# Fitting a minibinder to a DUF3800 domain-containing protein

Our target was a DUF3800 domain-containing protein from the bacterial candidate phyla, or possibly one domain of it: MIKLYCYVDETGQDTAGELFLVAVVLKEAHEVDFLEKRLEEIEAETGKKQLKWKKASNKIKKSYLKEISQLKELKQTVYYSIYRSSKEYSKLTSLTIAKTVLSKGLDDYSVHIIIDGLNNKEREIVRSELKTLRIKYGKIRGMRDQQSVFLRLADAMAGFLRDIAEEKLYTSEFVISFKNSEILVEN

Our starting binder had 65 residues: MTREEMAEELKKLFEKEGYDSDTYDALWAAAIIKDPSAYPETPDEIIAVFSDEDLEAYYRQYVGK

The predicted pose of the binder on its target:
């Protein structure tokens, strides 16, 4: 049985349905110890620490993105979907998780799903949607991003992708490096 | 109180409150934070992640005083 984690972050609720983006960090349980240590080192080295992406300066964003783009173990790790004209956020998040997990083509797996800031009502929606989509989840739970470097990675990647969609100037220098790294996978 | 006794009392609490309770989810989250590669799913697996010191602290917080 393959043991999976999904760490999920969302952005764009403030646009009232014009843009909603879901980022899913997918890793096998045996990969997480090395990545946790390495990601925390990157946060410390770049000065990002535990800042939300929107609170980080462009200098910090650029430094973090440079280090992330060079981390080979993140290849095909961050899956994302962009949605427009819908405010059914929990259903869209569930669809993104399902697309991510199903894209691996696994038959015998279990996935623990950790979503930034998930409340109990949203959790019940996600549970129901993933059950309908036949996803073999173990646990579904909210956490704060202070509790997991992988939630902070999801926040950073969702924020970066949103900055790209909003055509922020600093993002242009990272297009080629992130394309080559294959870290970001659009669902 | 032994580690085994504290573990049994915590498991009784999980059973009583249900495995969708805030207590169970909080201790599952604590286990995931301490050792995500252990991939804990069951009460025994969650408790196995905790040091004796941490287990006693959780026991005092949720079961005892």
């Amino acid at each position: 049985m393959i043991k999976l984690y999904c760490y999920v972050d969302e952005t764009g609720q403030d646009t009232a349905g014009e843009l909603f983006l879901v980022a899913v960090v997918l890793k096998e349980a045996h990969e997480v110890d090395f990545l946790e240590k390495r990601l925390e080192e990157i946060e410390a080295e770049t000065g990002k620490k535990q800042l939300k992406w929107k609170k980080a300066s462009n200098k910090i964003k650029k430094s973090y993105l440079k280090e992330i783009s060079q981390l080979k173990e993140l290849k095909q790790t961050v899956y994302y979907s962009i949605y427009r004209s819908s405010k059914e956020y929990s259903k869209l998040t569930s669809l993104t998780i399902a697309k991510t997990v199903l894209s691996k083509g696994l038959d015998d797996y279990s996935v623990h799903i950790i979503i930034d800031g998930l409340n109990n009502k949203e959790r019940e929606i996600v549970r129901s949607e993933l059950k309908t989509l036949r996803i073999k989840y173990g646990k579904i739970r909210g956490m704060r991003d202070q509790q997991s470097v992988f939630l902070r990675l999801a926040d950073a990647m969702a924020g970066f992708l949103r900055d790209i969609a909003e055509e922020k100037l600093y993002t242009s220098e990272f297009v080629i490096s992130f394309k080559n790294s294959e870290i970001l996978v659009e669902n | 109180m032994t580690r085994e006794e504290m573990a049994e009392e915590l498991k009784k609490l999980f059973e009583k409150e249900g495995y969708d309770s805030d207590t169970y989810d909080a201790l599952w989250a604590a286990a995931i934070i301490k050792d995500p590669s252990a991939y804990p799913e069951t009460p025994d697996e969650i408790i196995a992640v905790f040091s004796d010191e941490d287990l006693e602290a959780y026991y005092r917080q949720y079961v005892g005083k």

Let's begin with the site. From the binder's second helix, Asp25 reached a basic patch made of target Arg123, Lys139 and Arg141, while binder Trp28 lay against target His112, Ile114, Lys139 and Arg141. The loop after that helix, from binder Pro36 to Glu41, ran along the target strands carrying Tyr5 and His112.

All structures and binding effects here were computed, and only experiments could confirm them. A script chose the changes, and each candidate was built on and compared with the best design so far, which I'll call the reference.

## The loop and the basic patch

The first candidate carried Ser37→Glu, replacing a loop serine that hydrogen-bonded to target Asp33. This was predicted to diminish binding, so the starting design remained the reference. The glutamate rested against target His30 and Asp33, and trading a hydrogen bond for two neighbouring negative charges probably explained the loss.

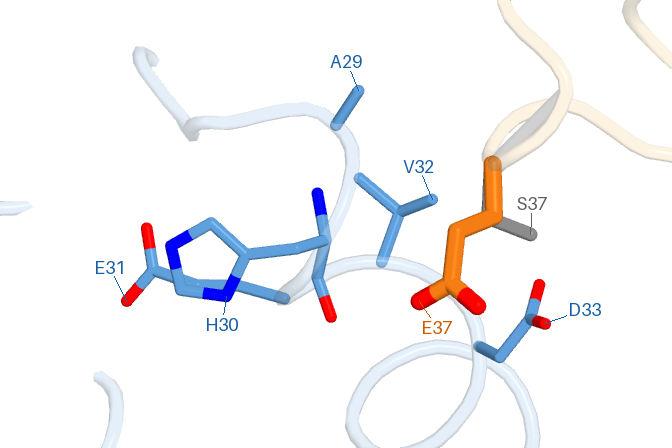
Ser37→Glu beside target His30 and Asp33, with the old side chain gray, the new one orange and target residues blue. Dashes in these pictures mark polar contacts in a single prediction; the discussion ignores those that don't recur across predictions.

Next, Ser37→Glu came with Asp25→Asn, Tyr39→Phe and Glu41→Asp. Binder Asp25 had formed salt bridges with target Arg123 and Lys139. Binder Tyr39 had hydrogen-bonded to the target backbone at Leu4 and Ser110 through His112, and Glu41 had leaned on that histidine.

Together they were predicted to boost binding, and this became the reference. The pose shifted. Binder Asn25 hydrogen-bonded to target Arg141 and the Gly142 backbone, binder Glu37 to target Lys3 and the His30 backbone, and Phe39 stayed against the strands. Salt bridges joined binder Asp41 to target Lys139 and binder Asp22 to target Arg144. Binder Glu37 no longer crowded target Asp33, which may have removed its earlier cost, but no single change could take the credit.

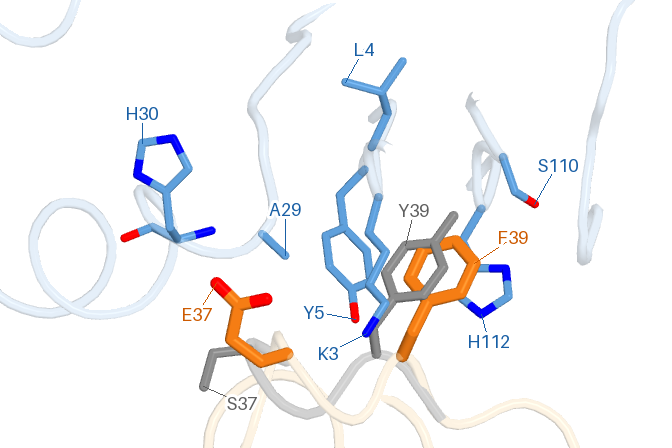
Tyr39→Phe and Ser37→Glu among target Lys3, Tyr5, His30 and His112.

Then came Asp20→Ile, Asp22→Asn, Glu37→Phe and Phe39→Arg. The aspartates had engaged target Asn120 and Arg144 respectively, the glutamate target His30, and the ring target Tyr5 and His112. This set was predicted to diminish binding sharply and was dropped. No reliable pose emerged, so I can only suggest that losing polar links while putting a charge in the ring's place was too disruptive.

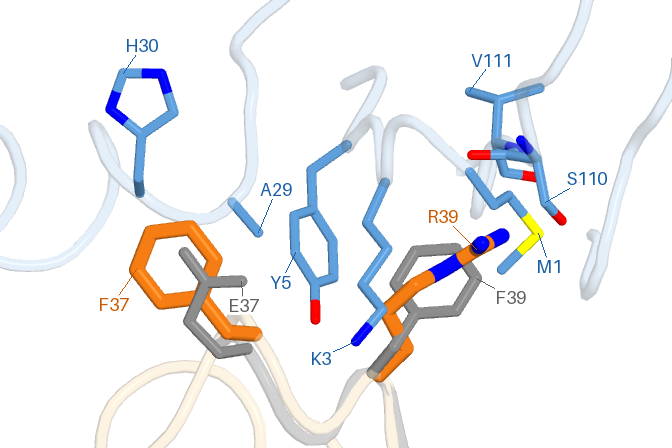
Phe39→Arg and Glu37→Phe, laid onto the reference pose near target Lys3, Tyr5 and His30.

Another candidate paired Asn25→Tyr with Phe39→Tyr. The asparagine had touched target Arg141, Gly142 and Met143, and the phenylalanine had covered the strands. The pair was predicted to diminish binding, and the reference stood. Binder Tyr39 regained its hydrogen bonds to the target backbone and Tyr25 reached target Arg123, but binder Asp22 lost target Arg144 and Gln147. Those losses along the helix may have outweighed the gains.

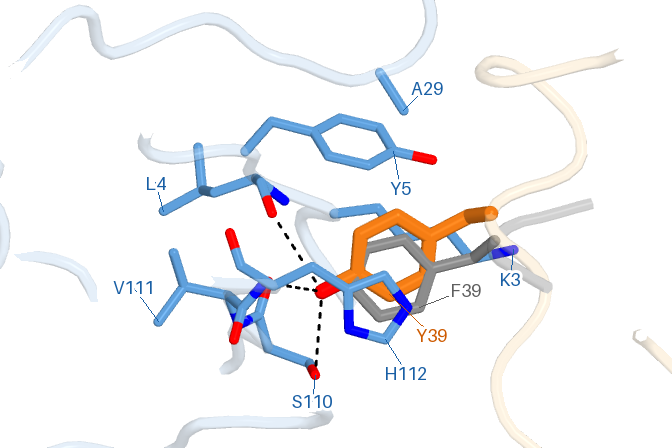
Phe39→Tyr beside target Leu4, Tyr5, Ser110 and His112.

## The second helix and its exit into the loop

On the helix, Tyr24→Trp and Trp28→Thr changed two rings that lay against target Arg141. Binder Trp28 also spanned target His112, Ile114, Lys139 and Met143. Binding was predicted to diminish, and neither change was kept. Of those partners the threonine retained only Arg141 and Met143, while the new tryptophan just grazed Arg141. The binder loop also lost its backbone hydrogen bonds to target His112. A small side chain probably could not cover so broad a surface.

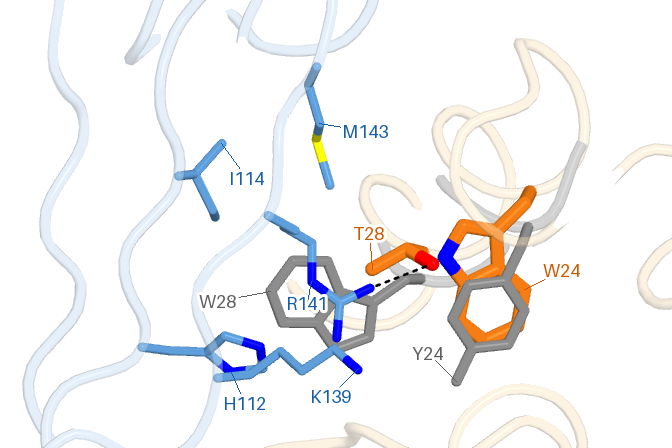
Trp28→Thr and Tyr24→Trp with target His112, Ile114, Arg141 and Met143.

Ala29→Gly and Pro36→Val followed. The binder's alanine had touched target Met143. Its proline had sat against target Ala29 and Val32, with a backbone hydrogen bond to target Tyr5. The prediction was for greatly diminished binding, so the reference stayed. There was no trustworthy pose to inspect, but adding glycine and removing proline both free the backbone, which might have loosened this corner.

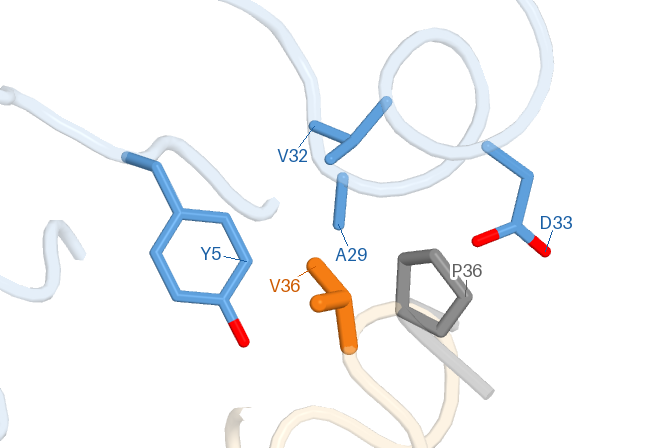
Pro36→Val near target Tyr5, Ala29, Val32 and Asp33.

What about Ile33→Ala with Phe39→Lys? The isoleucine had rested on target Glu36, and the ring on target Lys3, Tyr5 and Ser110 through His112. This pair was predicted to diminish binding severely and was set aside. The binder could not be placed with confidence. A flexible, positive side chain near target Lys3 was plausibly a poor substitute for a ring, though the smaller helix residue could also have mattered.

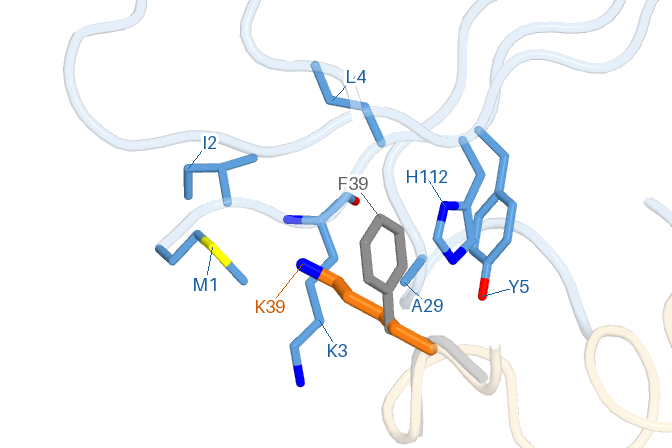
Phe39→Lys, superimposed on the reference pose beside target Lys3, Tyr5 and His112.

Ile32→Val took one carbon from a helix side chain that touched target Tyr5. On its own, it was predicted to boost binding, giving us a new reference. The valine kept that contact, and binder Trp28 now reached target Tyr5 too, while leaving target Lys139. Binder Tyr19 and Tyr24 let go of target Arg141. Less bulk may have let the helix settle differently, although these mixed contacts did not clearly explain the gain.

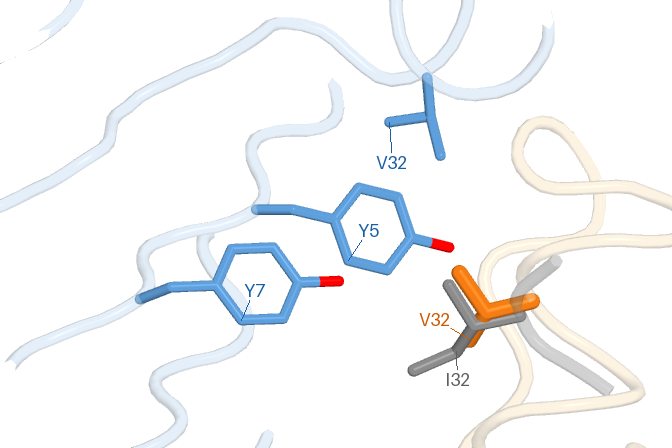
Ile32→Val facing target Tyr5, Tyr7 and Val32.

## The strand surface around target Tyr5 and His112

With binder Val32 in place, the next candidate carried Pro36→Phe and Phe39→Ile. Both old residues had made backbone hydrogen bonds, the proline to target Tyr5 and the phenylalanine to target His112. Predicted binding diminished steeply, and the reference held. With no dependable pose, the cause stayed uncertain, but extra bulk at one position and branching at the other may have distorted the loop.

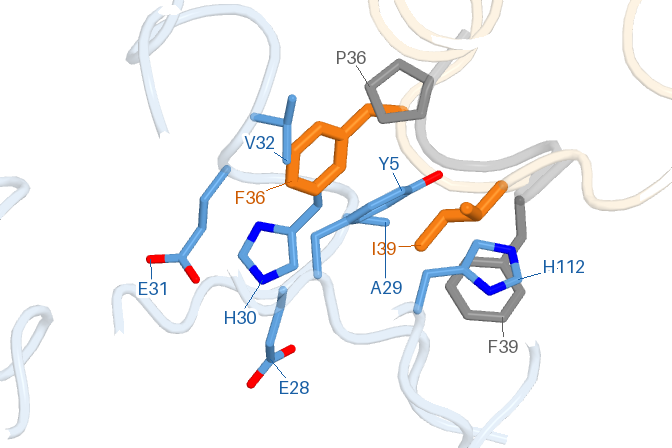
Phe39→Ile and Pro36→Phe, laid onto the reference pose near target Tyr5, Ala29, Val32 and His112.

Trp28→Lys and Phe39→Lys replaced two rings that both touched target Tyr5 and His112. The lysines were predicted to diminish binding greatly and were discarded. No convincing arrangement was found. They removed broad packing surfaces and brought positive charge toward target Lys3 and Arg141, either of which could have hurt.

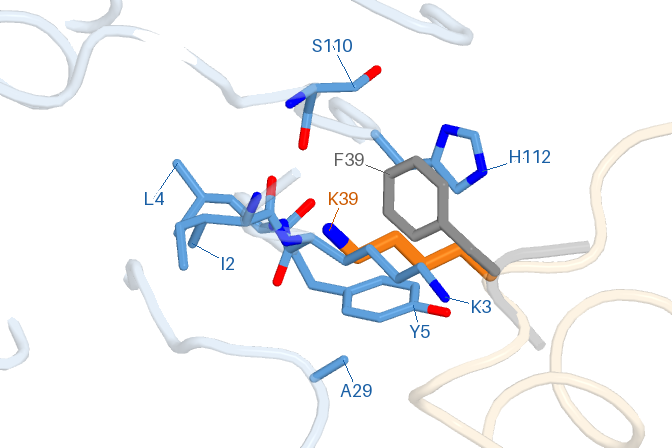
Phe39→Lys, overlaid on the reference pose with target Lys3, Tyr5, Ser110 and His112.

The following candidate combined Asp20→His, Glu37→Met, Phe39→Trp and Asp41→Glu. In that order, the old residues had brushed target Asn120 and Arg123, hydrogen-bonded to the target His30 backbone, covered the strands, and paired with target Lys139.

The combination was predicted to diminish binding and went no further. Binder Trp39 occupied the ring's usual site, and His20 hydrogen-bonded to target Arg123. However, the hydrogen bond to target His30 and the salt bridge to target Lys139 disappeared. A larger ring seemed to fit, so the cost may have lain in those polar links.

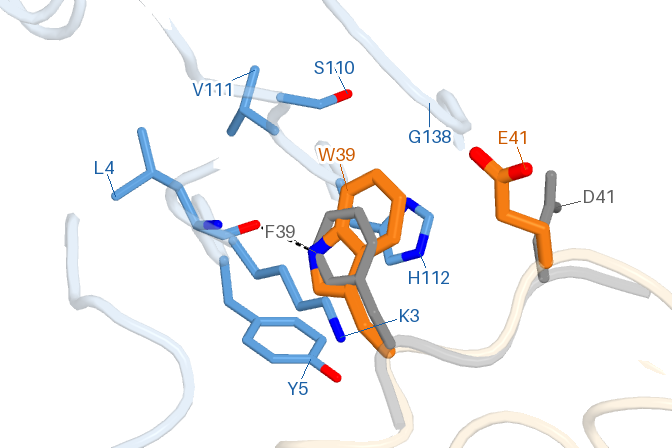
Phe39→Trp and Asp41→Glu beside target Leu4, Tyr5, His112 and Gly138.

## The surface near target Met143 and the adjoining strands

Asp22→Thr and Ile33→Val changed opposite ends of the helix. The aspartate had held target Arg144 and Gln147, and the isoleucine had touched target Glu36. Diminished binding was predicted, leaving the reference in place. The threonine found no lasting partner, while the valine moved onto target Met143 and Gln147. Binder Asn25 lost target Gly142 and Met143, and binder Asp20 paired with target Arg127 but neared the like charge of target Glu124. Losing the Arg144 salt bridge may have helped unseat the helix.

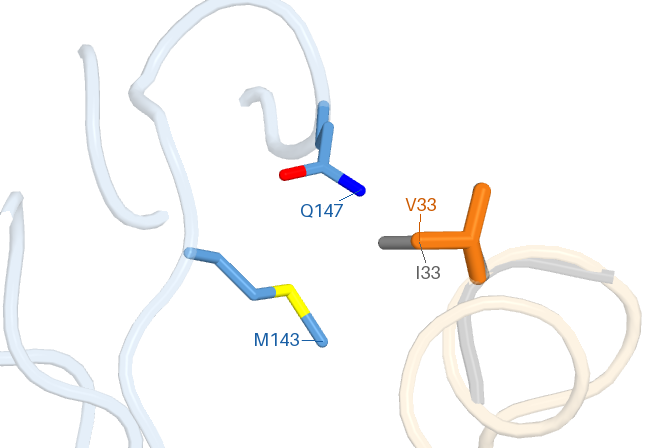
Ile33→Val near target Met143 and Gln147, with the old binder laid onto the new pose.

Then we had Ala26→Leu, Ala29→Met, Ile33→Val and Phe39→Ile. Both binder alanines had skimmed target Gln147, the second also Met143. The isoleucine had met target Glu36, and the ring had lain on the strands. These changes were predicted to diminish binding heavily, and none was retained. The pose was unresolved, so crowding along the helix and loss of the ring both remained possible causes.

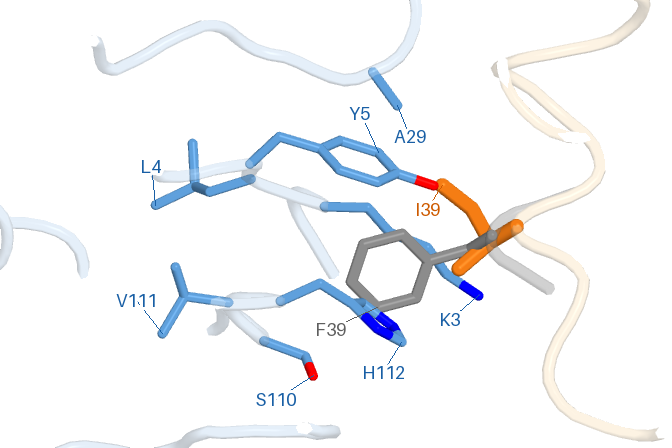
Phe39→Ile among target Lys3, Tyr5, Ser110 and His112.

Glu37→Phe and Phe39→Leu altered only the loop, where the glutamate had bonded to target Lys3 and His30, and the ring had touched target Tyr5 and His112. Binding was predicted to diminish markedly, so we kept the reference. No credible pose resulted. Leucine is also hydrophobic, hinting that shape mattered at binder position 39, though the loss of Glu37 clouded that reading.

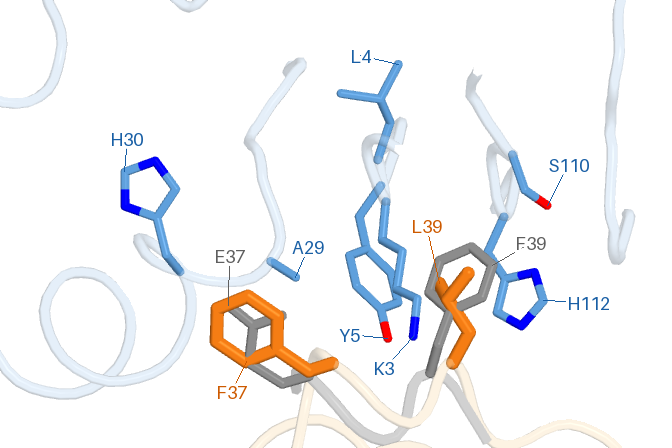
Phe39→Leu and Glu37→Phe with target Tyr5, Ala29, His30 and His112.

Asn25→Tyr appeared again, now with Pro36→Leu. The asparagine had contacted target Gly142 and Met143, and the proline target Tyr5, Ala29 and Val32. The two were predicted to diminish binding drastically and were left behind. The binder's placement was uncertain. Since Tyr25 had allowed a pose in an earlier candidate, I suspect the missing proline, although the backgrounds differed.

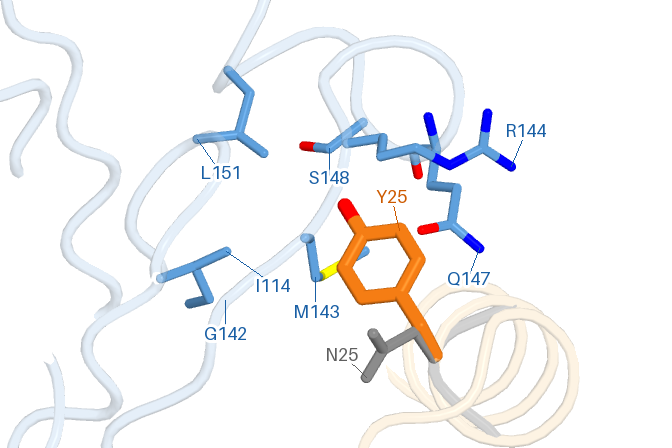
Asn25→Tyr, laid onto the reference pose near target Gly142, Met143, Arg144 and Gln147.

Another set comprised Asp20→Ile, Ala26→Asn, Glu37→Lys and Phe39→Asn. The aspartate had lightly touched target Asn120 and Arg123, and the alanine target Gln147. The two loop residues had hydrogen-bonded to target Lys3, His30 and His112. Here predicted binding diminished by a wide margin, and the reference was unchanged. There was no reliable structure to explain it, but a small amide in the ring's place and a reversed charge nearby were plausible contributors.

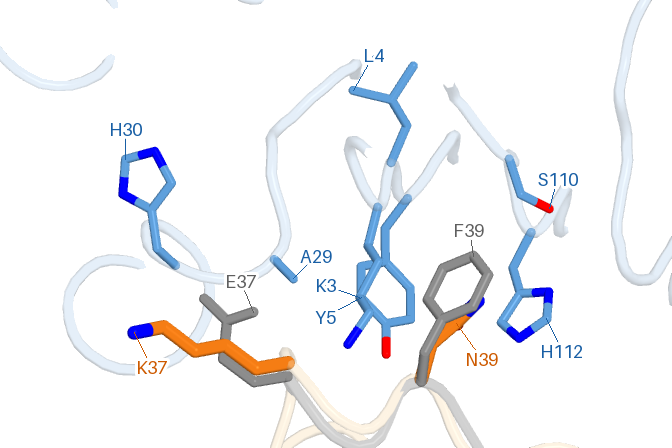
Phe39→Asn and Glu37→Lys, superimposed on the reference pose beside target Lys3, Tyr5, His30 and His112.

Ala29→Glu came with Ile46→Val. The binder's alanine had only grazed target Met143 and Gln147, and the isoleucine, in the third helix, had no consistent target contact. This pair was predicted to boost binding and became the reference. Binder Glu29 hydrogen-bonded to target Tyr7 and Ser148 and lay against target Met143, while binder Tyr19 and Tyr24 regained target Arg141. The valine still had no steady partner. The glutamate's reach to two hydroxyl groups offered a likely explanation, but neither change was tested alone.

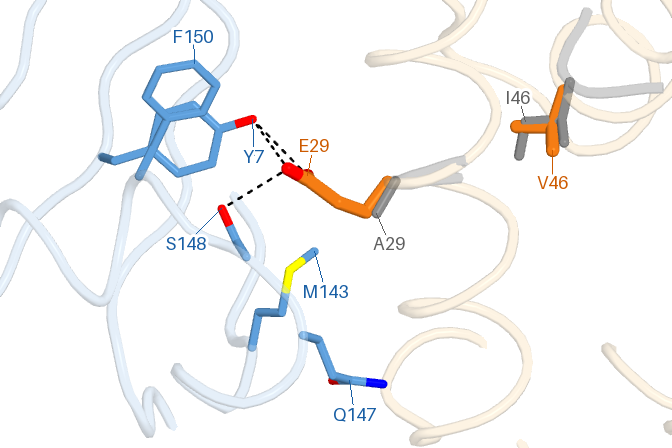
Ala29→Glu and Ile46→Val, shown with target Tyr7, Met143 and Ser148.

On that background came Asn25→Asp, Trp28→Tyr, Glu37→Lys and Phe39→Asp. The old helix residues had shared target Arg141 and Met143, the glutamate had bonded to target Lys3 and His30, and the phenylalanine had covered the strands. The candidate was predicted to diminish binding sharply and was not adopted. No clear pose formed. Since Asp25 had been compatible with a pose at the start, a carboxylate in the ring's site seemed a likelier problem, though the other changes may have contributed.

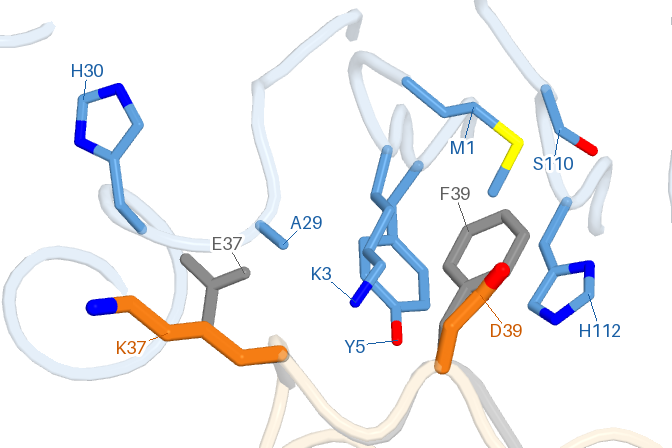
Phe39→Asp and Glu37→Lys, overlaid on the reference pose near target Lys3, Tyr5, His30 and His112.

## The whole interface

The best design carried Asp25→Asn, Ala29→Glu, Ile32→Val, Ser37→Glu, Tyr39→Phe, Glu41→Asp and Ile46→Val. Together these were predicted to boost binding greatly over the start, with a confidently modelled interface.

Its sequence was: MTREEMAEELKKLFEKEGYDSDTYNALWEAAVIKDPEAFPDTPDEVIAVFSDEDLEAYYRQYVGK

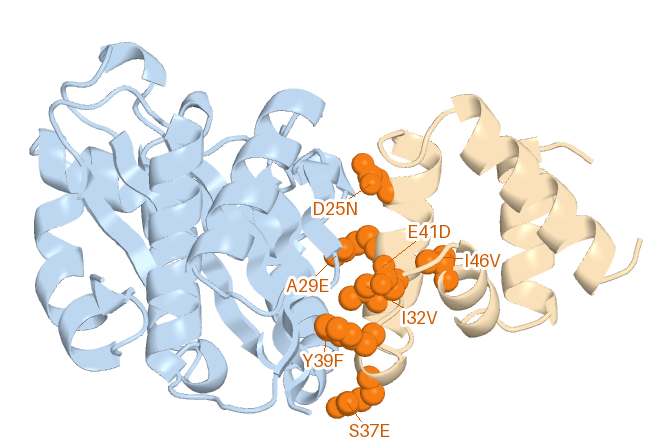
The whole final complex, with the target pale blue, the binder pale orange and side chains that differ from the start as orange spheres.

So what did this target want? In the binder's loop, the predictions favored an aromatic ring at position 39 against target Tyr5 and His112, with phenylalanine in the best design, and proline at 36. Every candidate lacking that ring or that proline fared far worse, although each carried other changes too. Acidic residues at binder positions 37 and 41 suited the pose in which they reached the target's His30 backbone and Lys139.

Along the binder's helix, the predictions favored Asp22 paired with target Arg144, a compact amide at 25 beside target Gly142, and a broad tryptophan at 28 over target Ile114. They also favored a design with glutamate at 29, reaching target Tyr7 and Ser148, and valine over isoleucine at 32 against target Tyr5. Only that valine's benefit was isolated.

The predictions argued against placing an acid next to target Asp33, giving up the salt bridges to target Lys139 and Arg144, or trading the binder's Trp28 and Phe39 for small, aliphatic or charged side chains.